# Tuning a minibinder against a VapC45 PIN-like protein

The target is a VapC45 PIN-like domain-containing protein from Micrococcaceae, or possibly one domain of it.

Target sequence: MKFLIDENEFKPLIDPLRMILPHYEFHHVYDLNLGGTLDLPLFSWMKDNRYTAIITQDGAQLDNRDERQALIESGTHWIGRKQLKNLAGMRLVSTAVATYVAAFPHILEELEQAIEPMLLRVMNVQAGKQERVKASPLRA

Starting binder, 80 residues: DLEAKLAETDDMSDKEFFKYVAELALEAFEEAEAKLKEAEEEGDEEGAEKEFAKFMGNMSILAEAMRRRHERSEERERQQ

Modelled complex:
């Protein structure tokens, strides 16, 4: 499975994720020279390059009907978490790493069961012991 | 200690195991957060780096346990 980390997600997250989850591919848009690419061309590019899902903090993509439709047509799953404010440095990295480690088994289960493009909302570890991932079909 | 806890998971269903891994990750995060915050308040960069490295080690242990569980589940399915 290939995961594209959007420019709105913390780039220093990529190396920790690769180290901890070495059996999966994580690529950041900046490392692919895709920074600044608009969402519609980006989703089309992801389809052409066989990416499974986008990982982001950008909920605004889901507010736009054309962008939701483009995700559905690309066959790309959407994985998003709320942005955390007032964190920096090691605490920002540790928060993000813990969030994805706790969620990743549930993400994999949802993606393996999926028969259509899915919206996966990932709960930051600050949300406590609640559900780690809330899954629903993407709808335009 | 974390490896000892994980050694006792063989009888868990995959659903129970994923939930347990999430709980262990949350516990490790809470411990690391408290220690990183304390080191930050004291200006102890070396202590913060040590606590961060310990946290990353714990996350690697959890990720490896998750991988081994997935391999076990795939092997059982191939034998059916």

The site is mostly helical. Target residues M90, V93, S94, V97, A98, V101 and A102 form a largely nonpolar strip, accompanied by P16, I20, P105, V125 and the positively charged R91. The binder meets this surface with its second and third helices.

All structures and outcomes here are computed from a structural model, so they are plausible but untested by experiment. Each variant is made from and compared with the template, the best design so far. Mutations always refer to the binder, and they carry forward only when the variant improves on the template.

## D14K/E33D

What happens when helix 2 has one charge reversed and an acidic side chain shortened?

Prediction: The variant is expected to be a stronger binder, and it becomes the template. Binder D33 keeps the salt bridge to target R91. Binder E40 loses its own bridge but now rests against that arginine, as does binder K37. The new K14 grazes target E109, whereas D14 had no steady partner. Better charge matching may help, but neither mutation can be credited alone.

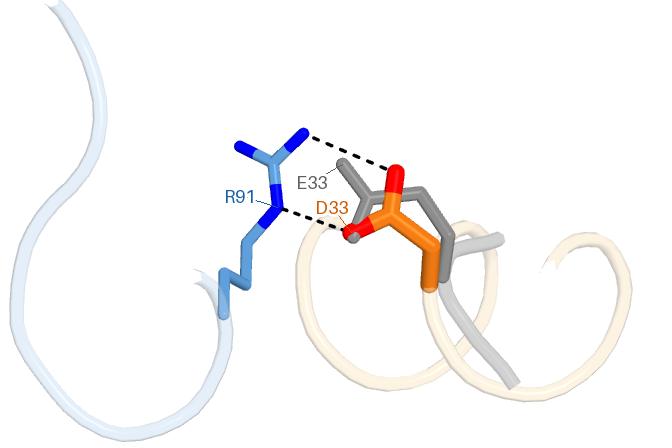
E33D beside target R91, with the old side chain in gray, the new one in orange and the target in blue. These views use one predicted model apiece and draw its polar contacts as dashes; the text counts only contacts that most of the models share.

## A25S/F52M/F55Y

Can methionine and tyrosine stand in for two phenylalanines while an alanine becomes serine?

Prediction: The mutations are predicted to be tolerated, with no gain, so the template stays. Binder M52 covers target M90, V93 and S94 as F52 did. Binder Y55 keeps target S94 but loses V97 and A98, and S25 of the binder only skims target A102. The binder also shifts, and its K15 pairs with target E112, which may offset the losses.

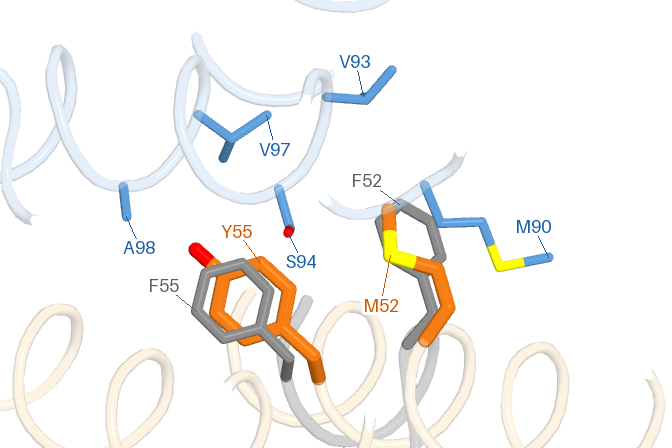
F52M and F55Y with target M90, V93, S94, V97 and A98.

## F29A/F52L

What if two aromatic rings give way to smaller nonpolar side chains?

Prediction: This pair is computed to be highly unfavorable. In the template, F29 lies across target S94, T95, A98 and V125, while binder F52 covers the M90 end of the strip. The variant cannot be placed reliably on the target, so a loss of buried surface is only an inferred cause.

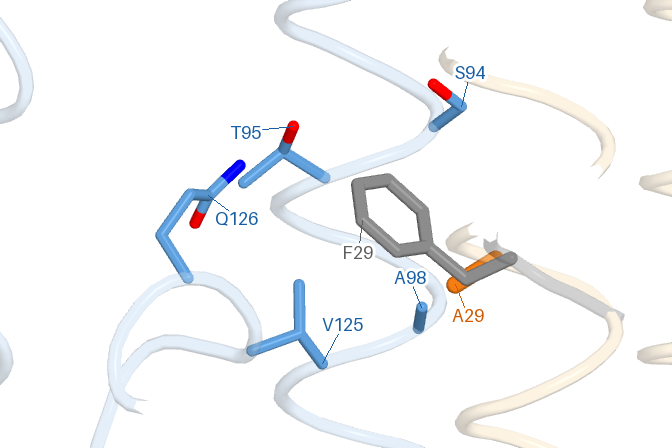
F29A, overlaid on the template's pose, with target S94, T95, A98, V125 and Q126.

## F29E/F52H/A63M

How do polar side chains fare at those positions, together with a longer residue at 63?

Prediction: A much weaker binder is expected, and no dependable bound structure emerges. Glutamate would bring a charge against target A98 and V125, where shedding water is probably costly. Histidine is more polar than the ring it replaces, and methionine needs more room than alanine beside target I20, so any of the three could contribute.

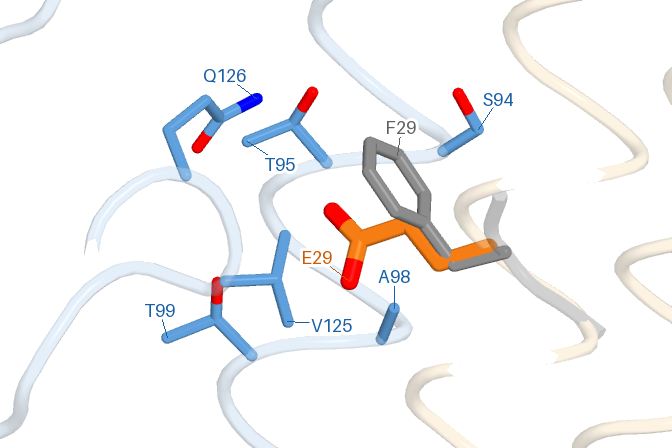
F29E, overlaid on the template's pose, near target S94, T95, A98 and V125.

## F29Y

Does adding a hydroxyl to the ring at 29 make a difference?

Prediction: The variant is predicted to bind about as well as the template, which is retained. Tyrosine preserves the phenylalanine's packing and adds hydrogen bonds to target T95 and Q126. Such bonds replace ones made with water, which may be why they bring no net gain.

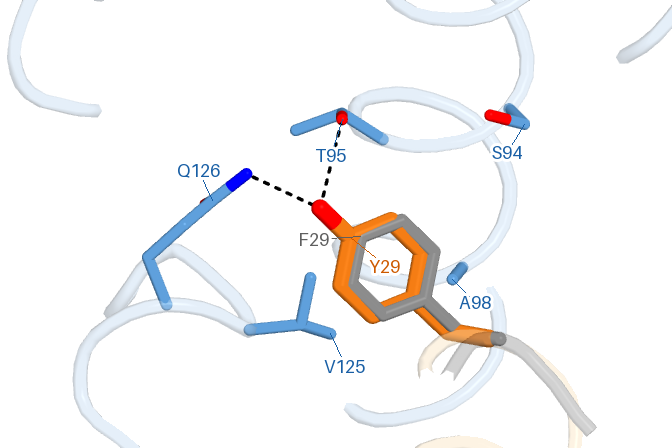
F29Y among target S94, T95, A98, V125 and Q126.

## F18L/F29M/M59F

What follows from removing two rings on helix 2 and adding one on helix 3?

Prediction: The combination is predicted to be severely damaging. Binder M29 holds target A98 and V125 but lets go of S94 and T95. Binder F59 gives up target A98 and reaches P16 and I20, binder L18 trades target E109 for L21, and the whole binder moves. Poorer seating on the central strip is a plausible cause, though no single mutation is isolated.

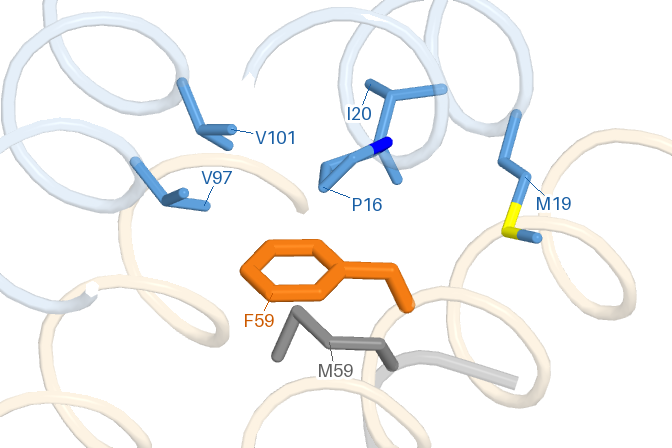
M59F, with the old binder overlaid on the new pose, near target P16, M19, I20, V97 and V101.

## F52R

Can arginine take the place of phenylalanine at 52?

Prediction: The variant is predicted to bind far worse, and its placement is uncertain. Binder F52 sits against target M90, V93 and S94, a patch with no negative charge to welcome arginine. This single mutation suggests that the position needs a hydrophobic side chain.

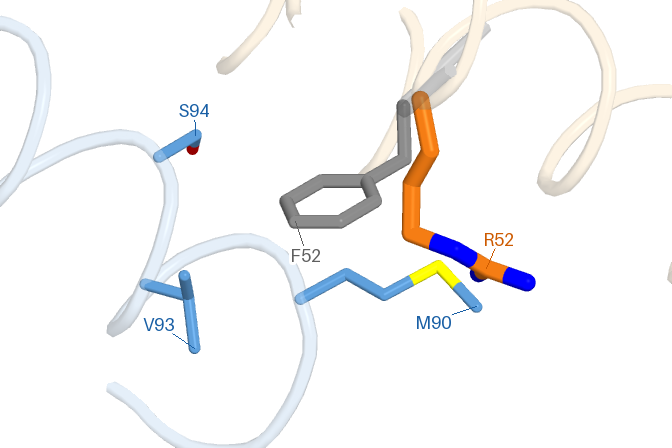
F52R, overlaid on the template's pose, with target M90, V93 and S94.

## A28S

What does a small polar residue do at 28?

Prediction: Serine is computed to be neutral and is not kept. Neither it nor alanine makes lasting contact with the target, even though the next binder residue, F29, is central to the interface.

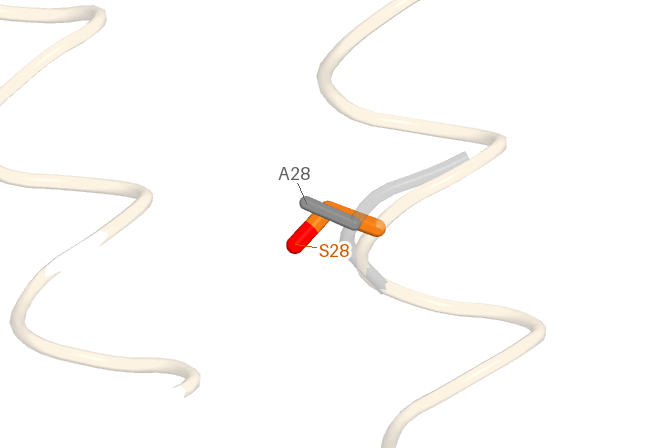
A28S, with no target residue near enough to draw.

## F55M

How does a flexible nonpolar chain compare with the ring at 55?

Prediction: Methionine is expected to make a weaker binder. It retains target S94 but loses V97 and A98. Tyrosine lost those same contacts in the tolerated A25S/F52M/F55Y variant, so they are probably not the whole explanation. Aromatic bulk itself may matter here.

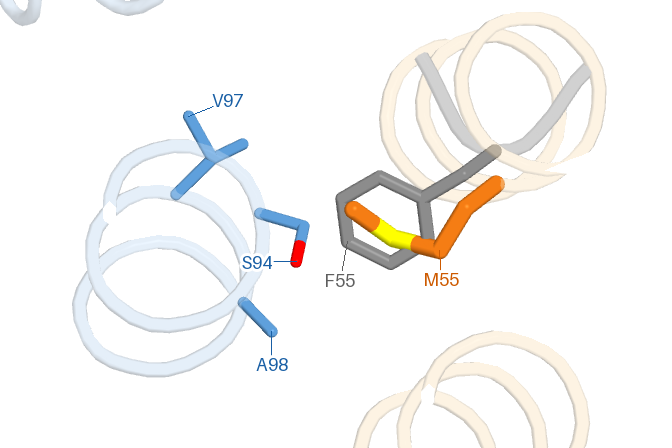
F55M against target S94, V97 and A98.

## L26R/L36K/R67W

Suppose two leucines become positively charged and an arginine becomes tryptophan: what then?

Prediction: Together they are computed to be very unfavorable, leaving no trustworthy bound arrangement. Binder L26 had contacted target V125 and R132, and binder L36 target M90 and R91, so both new charges could be repelled by arginines. The variant also removes binder R67, which hydrogen-bonded to target H23. Each mutation's share is unknown.

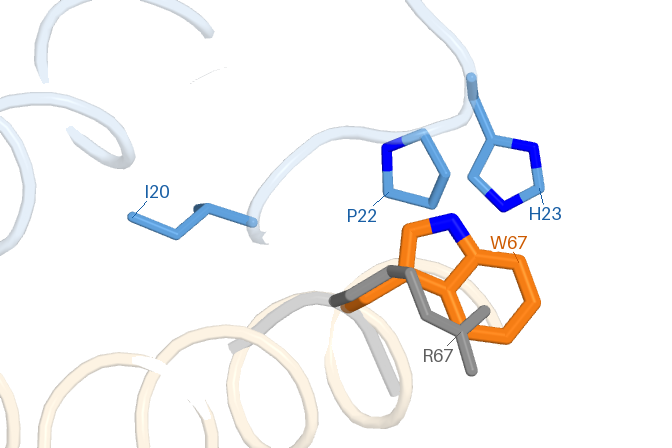
R67W, overlaid on the template's pose, with target I20, P22 and H23.

## F29Y/S60K/R69Q

How does tyrosine at 29 fare alongside two mutations in helix 3?

Prediction: This variant is predicted to bind better, and all three mutations enter the template. Binder Y29 again hydrogen-bonds to target T95 and Q126. Binder K60 reaches target M19, where serine had no steady contact, while position 69 stays out of the interface. Binder M56, A63 and M66 gain contacts with target P12, P16 and I20, respectively. Since F29Y alone was neutral, the gain probably depends on one or both helix 3 mutations, perhaps in concert with the tyrosine.

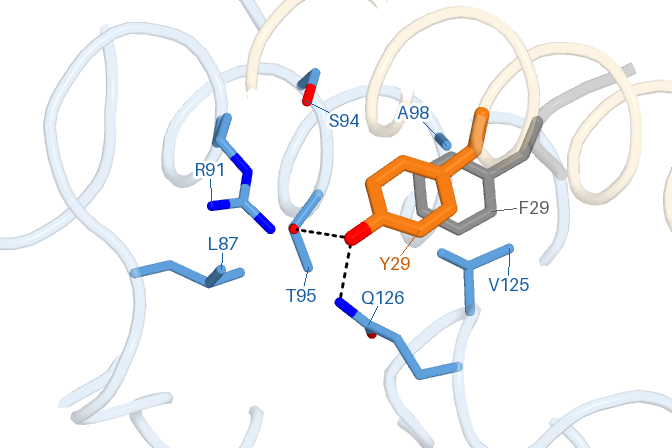
F29Y with target L87, R91, S94, T95, A98, V125 and Q126.

## L26A/L62V

What is the effect of trimming two leucines?

Prediction: Binding is expected to be about the same, and the template stands. Binder A26 loses target V125 and only brushes R132, while binder V62 still reaches target V101. Neither position seems to need leucine's full size.

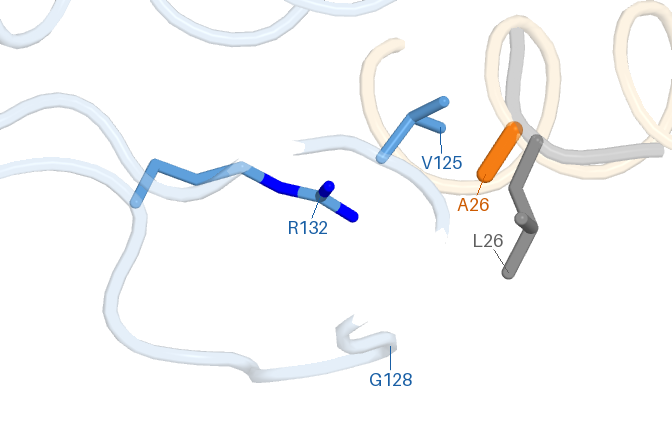
L26A near target V125, G128 and R132.

## G47A/M56F

How does helix 3 respond to an extra methyl group and a new ring?

Prediction: The pair is predicted to be damaging. Position 47 has no stable target contact before or after. Binder F56 keeps target P16 but exchanges P12 and V97 for M19, and binder A63 and M66 lose their recently gained contacts. A rigid ring may fit less well than methionine, although G47A could also play a part.

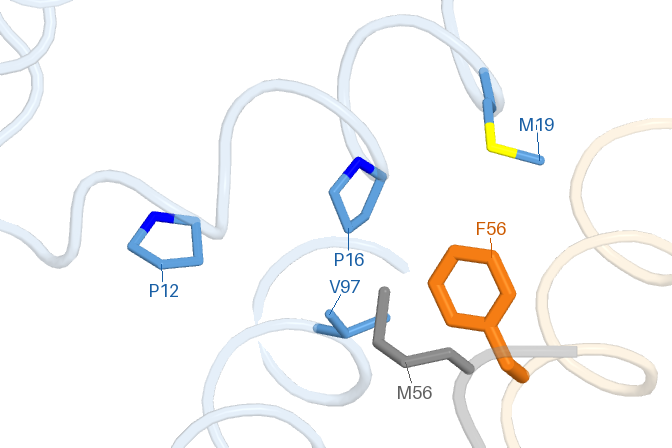
M56F with target P12, P16, M19 and V97.

## H70L

Does swapping histidine for leucine at the edge of the interface matter?

Prediction: H70L is predicted to be advantageous and joins the template. Histidine made only glancing contact with target L21, and leucine lightly touches both I20 and L21. A nonpolar side chain may suit these neighbors better, but such slight contacts do not fully explain the gain.

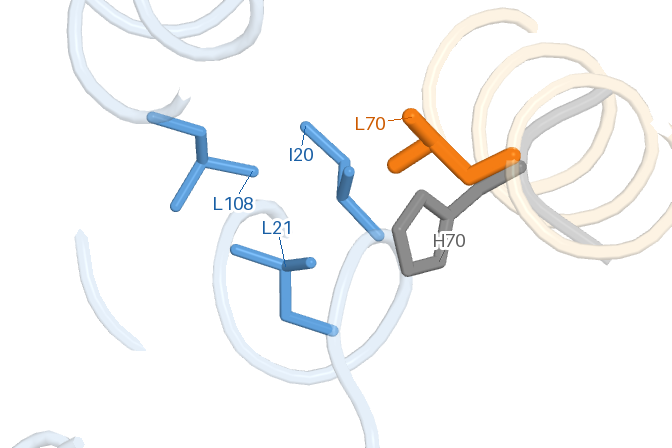
H70L near target I20, L21 and L108.

## E49Y/R67Q

What if two charged residues on helix 3 become uncharged?

Prediction: The variant is computed to be unfavorable. Binder Y49 lies against target M90, as glutamate did. Binder Q67 meets target H23 in place of the I20 and P22 that arginine covered, and binder M56 loses target P12. Reduced packing on this flank may be responsible, but the two mutations are not tested separately.

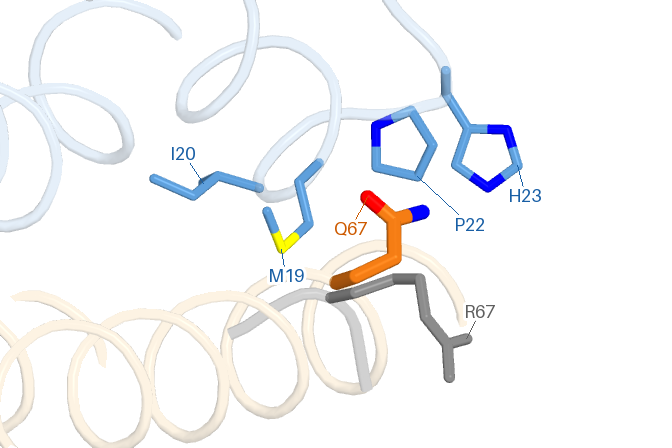
R67Q with target M19, I20, P22 and H23.

## D33N/E40Q

Can amides replace the two acids facing target R91?

Prediction: They are predicted to be tolerated, without improving the template. Binder N33 makes a hydrogen bond to target R91 in place of the salt bridge, and binder Q40 keeps only a faint contact with it. A polar partner appears to be enough for this arginine.

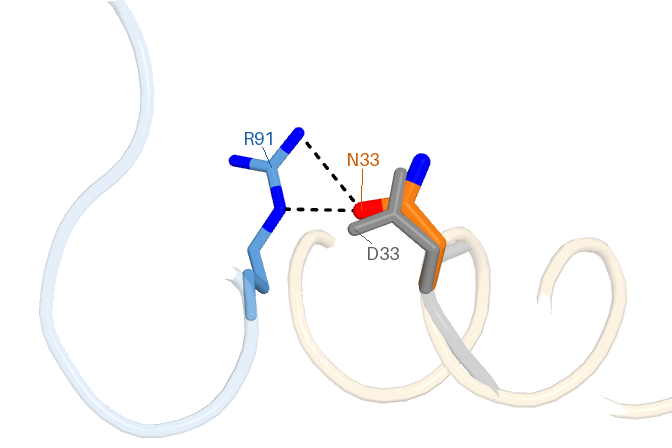
D33N beside target R91.

## F18L

What does leucine at 18 do on its own?

Prediction: Little change in binding is expected, so the template keeps phenylalanine. Leucine still meets target P105 and adds H106, and binder K14 forms a salt bridge with target E109, while some packing on the central strip is lost. This suggests that the large penalty for F18L/F29M/M59F involved the other mutations, although the template has since changed.

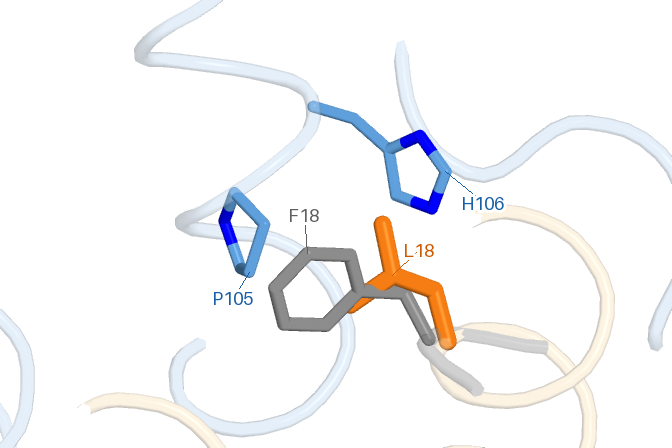
F18L with target P105 and H106.

## L26I

Does the branching of the side chain at 26 matter?

Prediction: Isoleucine is computed to be neutral and is not adopted. It keeps leucine's contact with target V125 and drops the one with K129, in line with the latitude that L26A/L62V suggested.

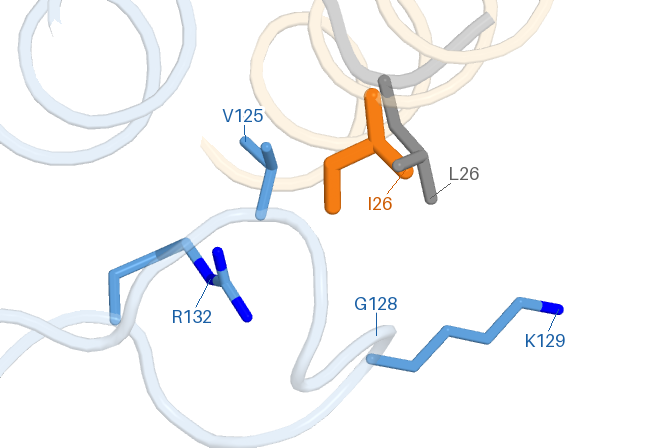
L26I near target V125, G128, K129 and R132.

## E40Y/L62I

What comes of tyrosine at 40 paired with isoleucine at 62?

Prediction: The variant is predicted to bind about equally well, leaving the template unchanged. Binder Y40 stays against target R91 and adds a hydrogen bond to the backbone of target M90, while binder I62 loosens the contact with target V101. The effects may cancel, or both may be small.

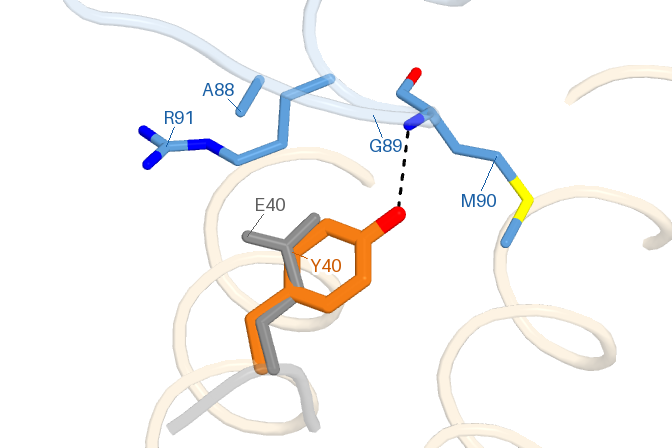
E40Y with target A88, G89, M90 and R91.

## The resulting design

The best design is the template reached with H70L. It carries D14K/F29Y/E33D/S60K/R69Q/H70L and is expected to be a far stronger binder than the start, with a confidently modelled interface.

Final sequence: DLEAKLAETDDMSKKEFFKYVAELALEAYEEADAKLKEAEEEGDEEGAEKEFAKFMGNMKILAEAMRRQLERSEERERQQ

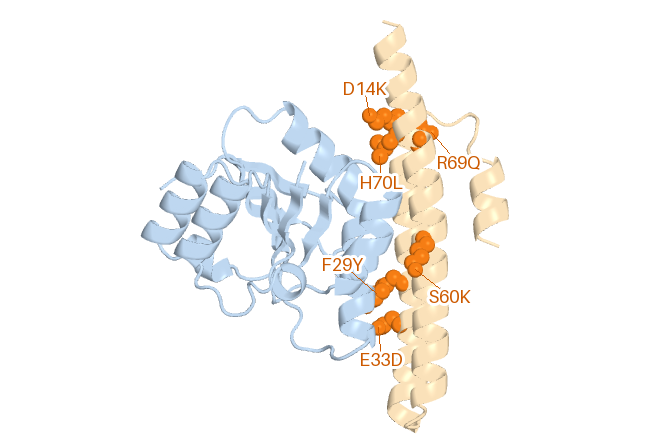
The final complex, with the target in pale blue, the binder in pale orange and side chains that differ from the start as orange spheres.

## What this target wants from a binder

The predictions favor a hydrophobic core at binder positions 29, 52, 55, 56 and 59, laid along the target helix from M90 to V101. They support phenylalanine or tyrosine at 29, phenylalanine or possibly methionine at 52, and an aromatic ring at 55. Methionine is the safer choice at 56 and 59, though phenylalanine was tried there only alongside other mutations.

Around this core, the predictions favor leucine at 70 near target I20 and L21, acidic or amide partners for target R91, and probably arginine at 67. Lysines at 14 and 60 belong to favorable combinations, but their individual value is unknown. Binder positions 18, 26 and 62 accept the modest nonpolar substitutions tried, provided the core is intact.

The clearest thing to avoid is arginine at 52. Variants that remove the ring at 29, or that put positive charges at 26 and 36 near target arginines, are also predicted to bind far worse, although each includes other mutations. Extra hydrogen bonds alone bring no predicted gain, so preserving the nonpolar fit comes first.